# Side-chain swaps in a nanobody against a cyclophilin-like protein

The target is a cyclophilin-like domain-containing protein from Actinomycetes.

Target sequence: MNEGTPITFTVGDRTIRARLNNSDAARDFEEMLPVTLPWFRNLDIEYISELSDPLTETGPFYTDVQPGDIVYYNPRDSVTIIYEPTSSVPTLTKMGEITSDVSVFEDLPANVDMRIEAG

Starting nanobody, numbered sequentially: EVQLVESGGGVVQPGGSLRLSCAASGFTFSDADMYWYRQAAGIERELIASINYKGSTLYVKSVKGRFTISRDNSENTMYLQMNSLRAEDTGLYYCATVRFEGGEYIRVLHWGQGTLVTVSS

This is the structural model for those sequences.
Amino acid sequence: MNEGTPITFTVGDRTIRARLNNSDAARDFEEMLPVTLPWFRNLDIEYISELSDPLTETGPFYTDVQPGDIVYYNPRDSVTIIYEPTSSVPTLTKMGEITSDVSVFEDLPANVDMRIEAG
Amino acid sequence: EVQLVESGGGVVQPGGSLRLSCAASGFTFSDADMYWYRQAAGIERELIASINYKGSTLYVKSVKGRFTISRDNSENTMYLQMNSLRAEDTGLYYCATVRFEGGEYIRVLHWGQGTLVTVSS
């Protein structure tokens, strides 16, 4: 049971709640907070932020993502929020999950800055 | 149409070596992230190594130090050099890809048909 750090994404007046797990990638990401990152919508299923510095990735790797998962894609140094069901994907490390209504991502702009902070 | 064709499998004794190839077509190979998976009988496919578009590699613990993944973008081919083979390396070896096209990540895995590696005395 990875009960980690609650975090909040802020987009304009919207607040999106999430929780980081205890993976090495999640711990590295928490050390970046607070931060504002650019995100882009990919394939109408996910939002991606490509980081300037890689996170520490130790696995475990999995391919069965669910809406709400926050994952790290090592080959492109990117953090990804999955918001729609999708088929099997390659090497991902789960680093957290969205804990509020995931459907909010359906209404966000294709390119959006989100402020992320602990709490 | 994306196609991946594995070759180079065979029967080898423990401690031996094999070199697998994955010939790719139907996409921009130099922009893609590439993967080797294996599947032993009765077990799910497992990732064993990956190489990203820039040539950076990742290996799982069970093969690190024995296997080397590489790519040749001029030949649209990825390789897996397997040394110090063990009986537990027996299985069907697959290559796979995640593509990057038009500013989008195409995250649906595409698989080849596989090439069989048998390690037995």

Every structure and outcome here comes from computational prediction, not from measurement.

## Y to M at position 105

Q: In the binder's CDR3, Y105 lies against target I48 and R76 and hydrogen-bonds to E50 and, through its backbone, N42. How does methionine here affect complex formation?

A: It is predicted to be about the same, so the starting design remains the current lead. M105 rests on target Y73 and V89 instead, apparently an even trade.

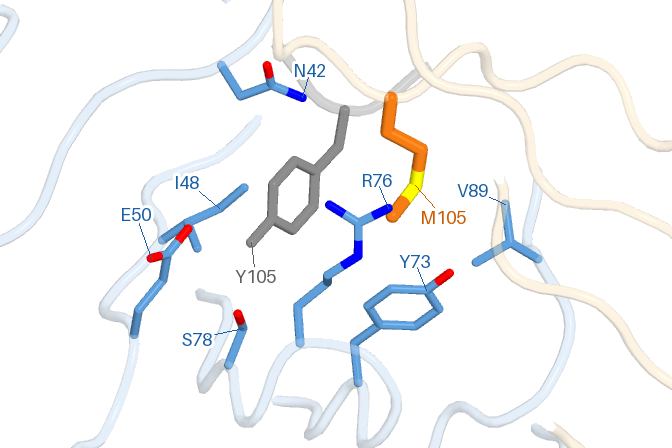
Y to M at position 105, old side chain gray and new orange, with target residues including E50, Y73 and V89 in blue. These views use one predicted model apiece and draw its polar contacts as dashes; the text follows the consensus of the predictions, so the two can differ.

## V to I at position 98, E to N at position 104

Q: Binder V98 sits on target P90, while binder E104 grazes target N42 and L43. Should we prioritize this variant?

A: There is no particular reason to; predicted binding is essentially unchanged. I98 still meets target P90, and N104 settles against target L43. Neither swap is kept.

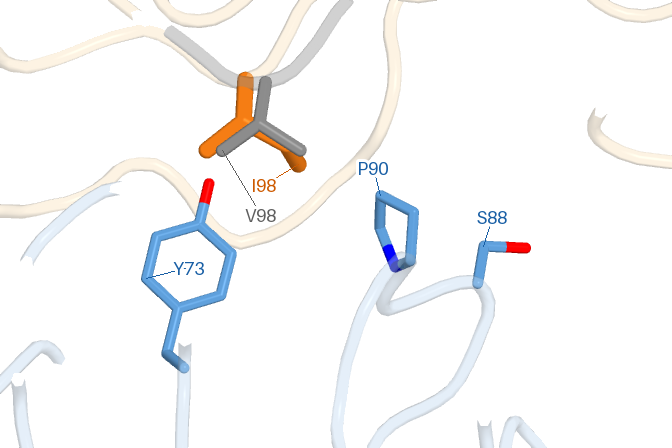
V to I at position 98, near target Y73, S88 and P90.

## Y to V at position 53, E to S at position 104

Q: Binder Y53 leans on target R76, and binder E104 is peripheral. What do these swaps do to the strength of the complex?

A: They are predicted to weaken it. No reliable pose emerges. Valine may cover the arginine less well than a ring does, but either swap could be responsible.

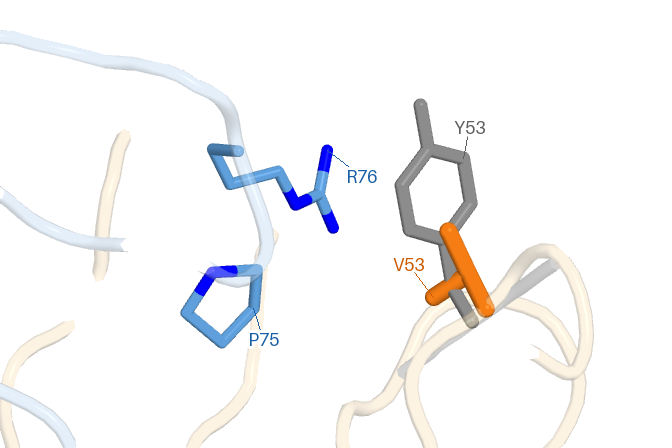
Y to V at position 53, beside target P75 and R76.

## D to Q at position 33, Y to S at position 35, Y to I at position 105

Q: Binder D33 and Y35 both hydrogen-bond to target Y73. D33 also forms a salt bridge with target R76, which binder Y105 flanks. Does this variant improve recognition?

A: No, predicted recognition is far worse, and the binder's placement becomes uncertain. Removing a charge and two rings together probably strips away too much.

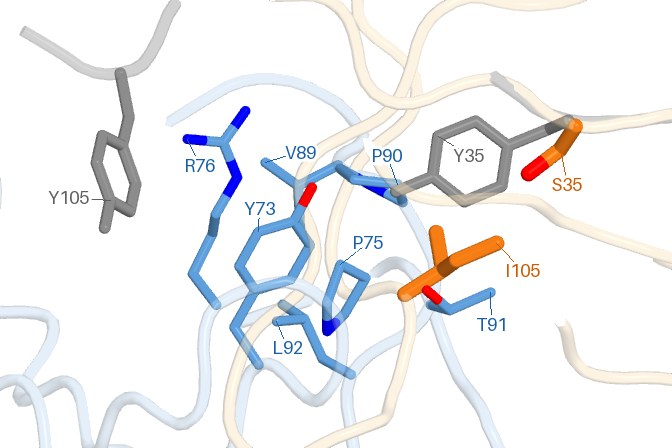
Y to I at position 105 and Y to S at position 35, overlaid on the earlier pose near target Y73, R76 and P90.

## Y to N at position 105, I to W at position 106

Q: Binder Y105 reaches target I48, E50 and R76, whereas binder I106 only brushes target L43. What happens to complex formation?

A: It is predicted to be disfavoured, with no trustworthy geometry to inspect. Asparagine may be too small and polar, or tryptophan too bulky.

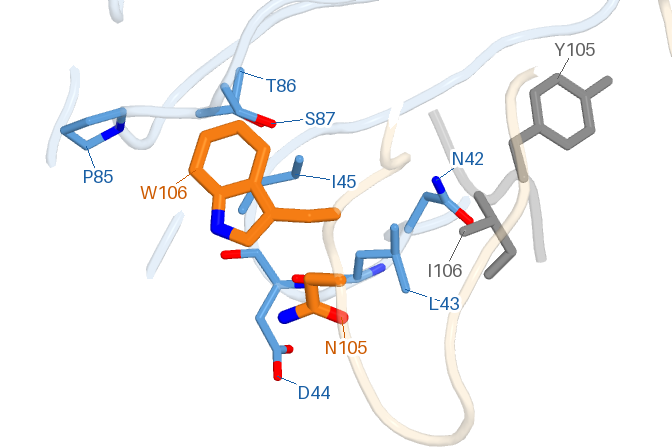
Y to N at position 105 and I to W at position 106, overlaid on the earlier pose near target N42, L43 and T86.

## N to S at position 52, Y to M at position 105

Q: Binder N52, in CDR2, touches target P75 and hydrogen-bonds to its backbone. Binder Y105 still bonds to target E50. Is this variant worth prioritizing?

A: Yes; predicted binding rises, and it becomes the current lead. S52 touches P75 without the bond, and M105 meets target Y73 and V89. Binder D33, Y35 and V98 gain interactions with target Y73, T91 and V89, respectively. Since methionine alone is neutral, serine seems to make the difference in its company, perhaps by letting the loops settle closer.

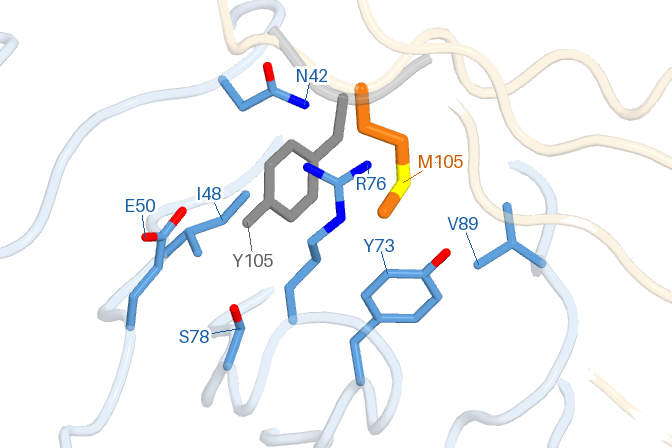
Y to M at position 105, among target E50, Y73, R76 and V89.

## L to E at position 58, F to G at position 100, E to N at position 104

Q: Binder L58 contacts target F61 and N74, binder F100 lies against target R76, and binder E104 skims the edge. How does the complex fare?

A: It is expected to weaken, and its arrangement is unresolved. A charge beside F61 and a missing ring beside R76 are both plausible causes.

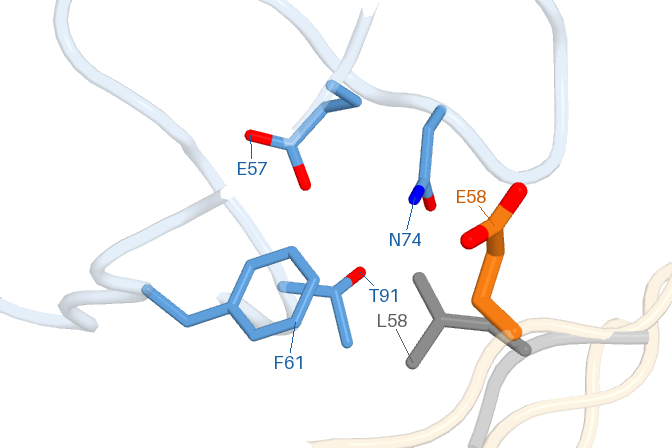
L to E at position 58, near target E57, F61 and N74.

## D to R at position 33

Q: Binder D33, in CDR1, touches target P75, hydrogen-bonds to Y73 and pairs with R76. Does arginine improve recognition?

A: No, modelled recognition worsens sharply, and no dependable pose remains. A long, positive side chain probably crowds this spot and repels R76.

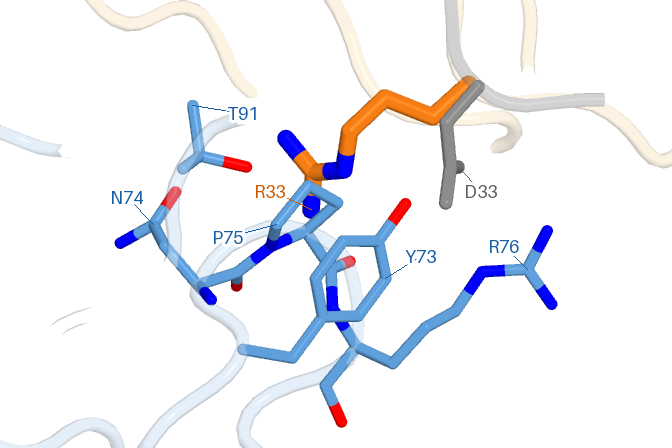
D to R at position 33, overlaid on the earlier pose beside target Y73, P75 and R76.

## E to R at position 104

Q: Binder E104 hardly reaches target N42 and L43. How does reversing its charge affect complex formation?

A: Formation is predicted to be favoured, making this the current lead. R104 only grazes N42, and binder R107 loses a backbone hydrogen bond to target S87, so the contacts do not explain the gain. A positive charge may simply suit this acidic target.

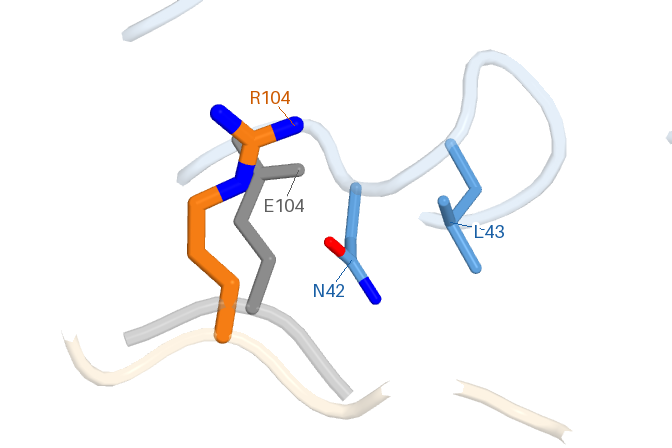
E to R at position 104, near target N42 and L43.

## R to P at position 107

Q: Binder R107 forms a salt bridge with target E46, lies along L43, I45 and V89, and hydrogen-bonds to T86 and the S87 backbone. Should proline get priority?

A: No; predicted binding falls steeply. P107 retains only the L43 contact. Proline cannot supply arginine's charge, reach or hydrogen bonds, which likely explains the loss.

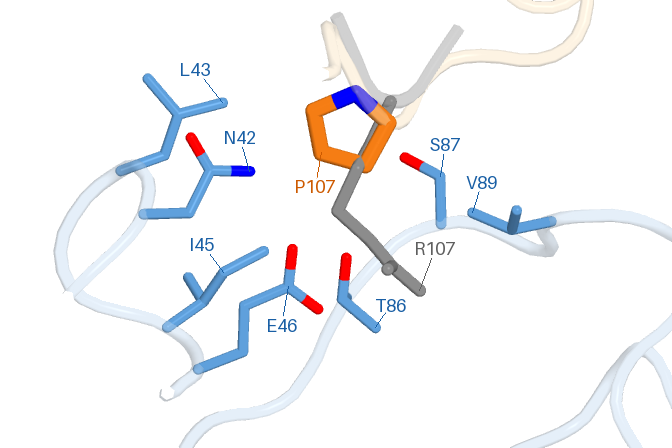
R to P at position 107, facing target L43, E46, T86 and S87.

## Y to N at position 53, R to N at position 104

Q: Binder Y53 covers target R76, and binder R104 brushes target N42. What do two asparagines do to the complex?

A: They are predicted to weaken it. N53 adds a hydrogen bond to R76 and N104 stays marginal, while binder Y37 and V98 lose touch with target P90 and V89, respectively. The new bond apparently cannot repay the lost ring, the lost charge, or both.

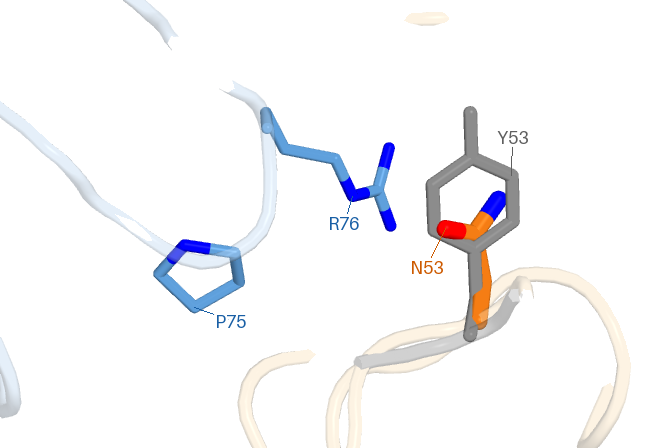
Y to N at position 53, beside target P75 and R76.

## M to Y at position 105

Q: Binder M105 nestles against target Y73 and V89, its backbone bonded to N42. Does restoring tyrosine improve recognition?

A: No, predicted recognition is much worse. Y105 regains target I48, E50 and R76, but binder D33, V98 and R107 each lose an interaction. The two residues are about equal in the starting design, so methionine's advantage seems to depend on binder S52, R104 or both.

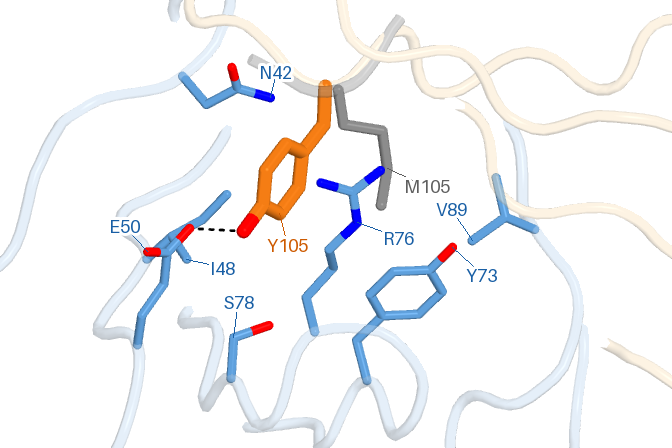
M to Y at position 105, among target I48, E50, Y73 and V89.

## S to N at position 52, V to I at position 98, R to N at position 104

Q: Binder S52 touches target P75, binder V98 spans target V89 and P90, and binder R104 skims target N42. What do you expect for complex formation?

A: It is predicted to be strongly disfavoured. N52 recovers its bond to P75, I98 keeps valine's partners, and N104 remains peripheral. However, binder D33 and M105 lose packing against target Y73 and V89, respectively. Undoing two earlier swaps probably contributes, though none is isolated here.

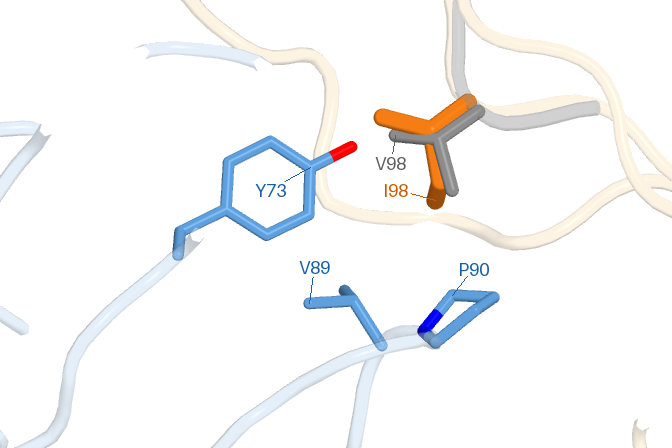
V to I at position 98, near target Y73, V89 and P90.

## D to S at position 33

Q: Binder D33 engages target Y73, P75 and R76. Should we prioritize a small, neutral serine here?

A: No; expected binding drops greatly, and the binder cannot be placed with confidence. With arginine also failing, the negative charge seems to be what matters.

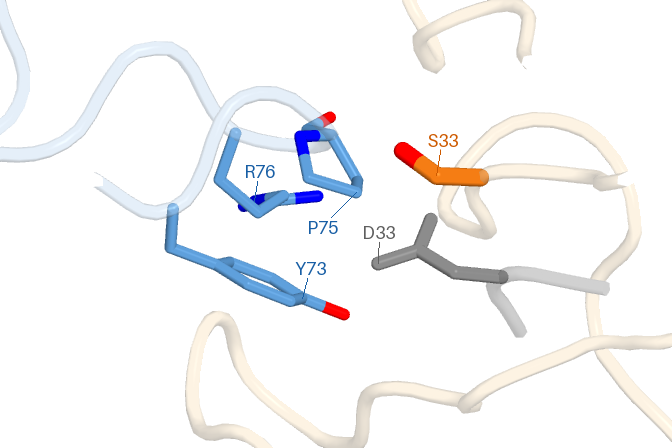
D to S at position 33, beside target Y73, P75 and R76.

## S to D at position 50, S to D at position 52, R to H at position 107

Q: Binder S50 grazes target T91, binder S52 meets target P75, and binder R107 pairs with target E46. What happens to the strength of the complex?

A: It is predicted to fall severely, leaving no convincing pose. Histidine probably gives up the salt bridge, and the aspartates may be costly to bury, but these effects cannot be separated.

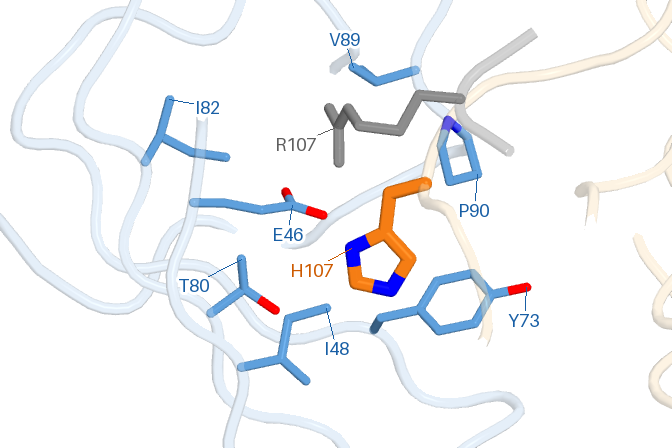
R to H at position 107, near target E46, Y73 and V89.

## Y to F at position 35, V to K at position 108, L to V at position 109

Q: Binder Y35 hydrogen-bonds to target Y73 and rests on P90 and T91. Binder L109 also touches P90, while binder V108 has no steady partner. Does this variant improve recognition?

A: Yes, predicted recognition improves, and all three swaps are kept. F35 loses the bond but adds target P75, V109 moves to target V89, and binder L47 gains target T91. K108 makes no lasting contact. Snugger nonpolar packing or extra positive charge may help; no single swap can take the credit.

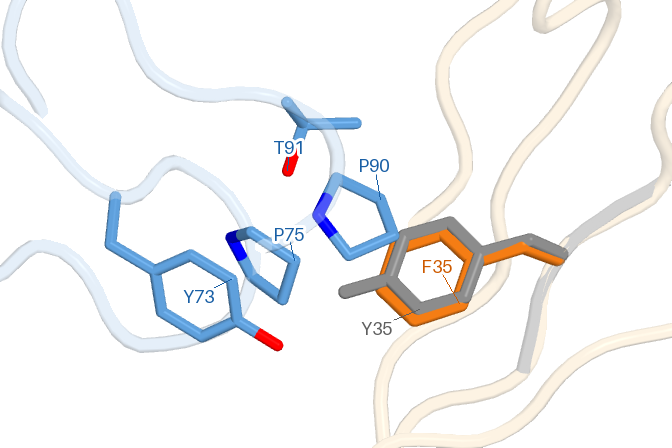
Y to F at position 35, among target Y73, P75, P90 and T91.

## What this target wants from a binder

That last variant is the best overall, with a confidently modelled interface and far better predicted binding than the start. It carries F35, S52, R104, M105, K108 and V109.

Its sequence: EVQLVESGGGVVQPGGSLRLSCAASGFTFSDADMFWYRQAAGIERELIASISYKGSTLYVKSVKGRFTISRDNSENTMYLQMNSLRAEDTGLYYCATVRFEGGRMIRKVHWGQGTLVTVSS

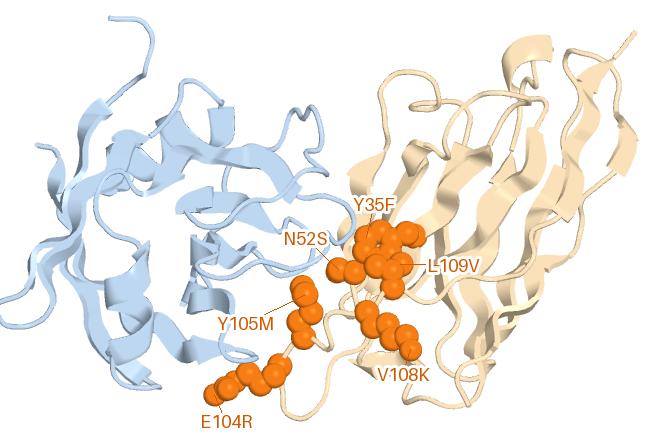
The whole final complex, target pale blue and binder pale orange, with side chains that differ from the start as orange spheres.

The predictions favour two charged anchors on the binder: D33 opposite target R76, and R107 opposite target E46. Alongside them, they favour nonpolar side chains at binder positions 35, 98, 105 and 109, covering target Y73, P75, V89 and P90. Methionine at 105 does best together with a small serine at 52 and arginine at 104, which in the final model reaches target F40 and the R41 backbone.

Rings at binder positions 53 and 100 against target R76, and leucine at 58 against target F61, look worth keeping, though that evidence comes from combined swaps. The predictions argue against removing either anchor, and against choosing a residue merely because it adds a hydrogen bond.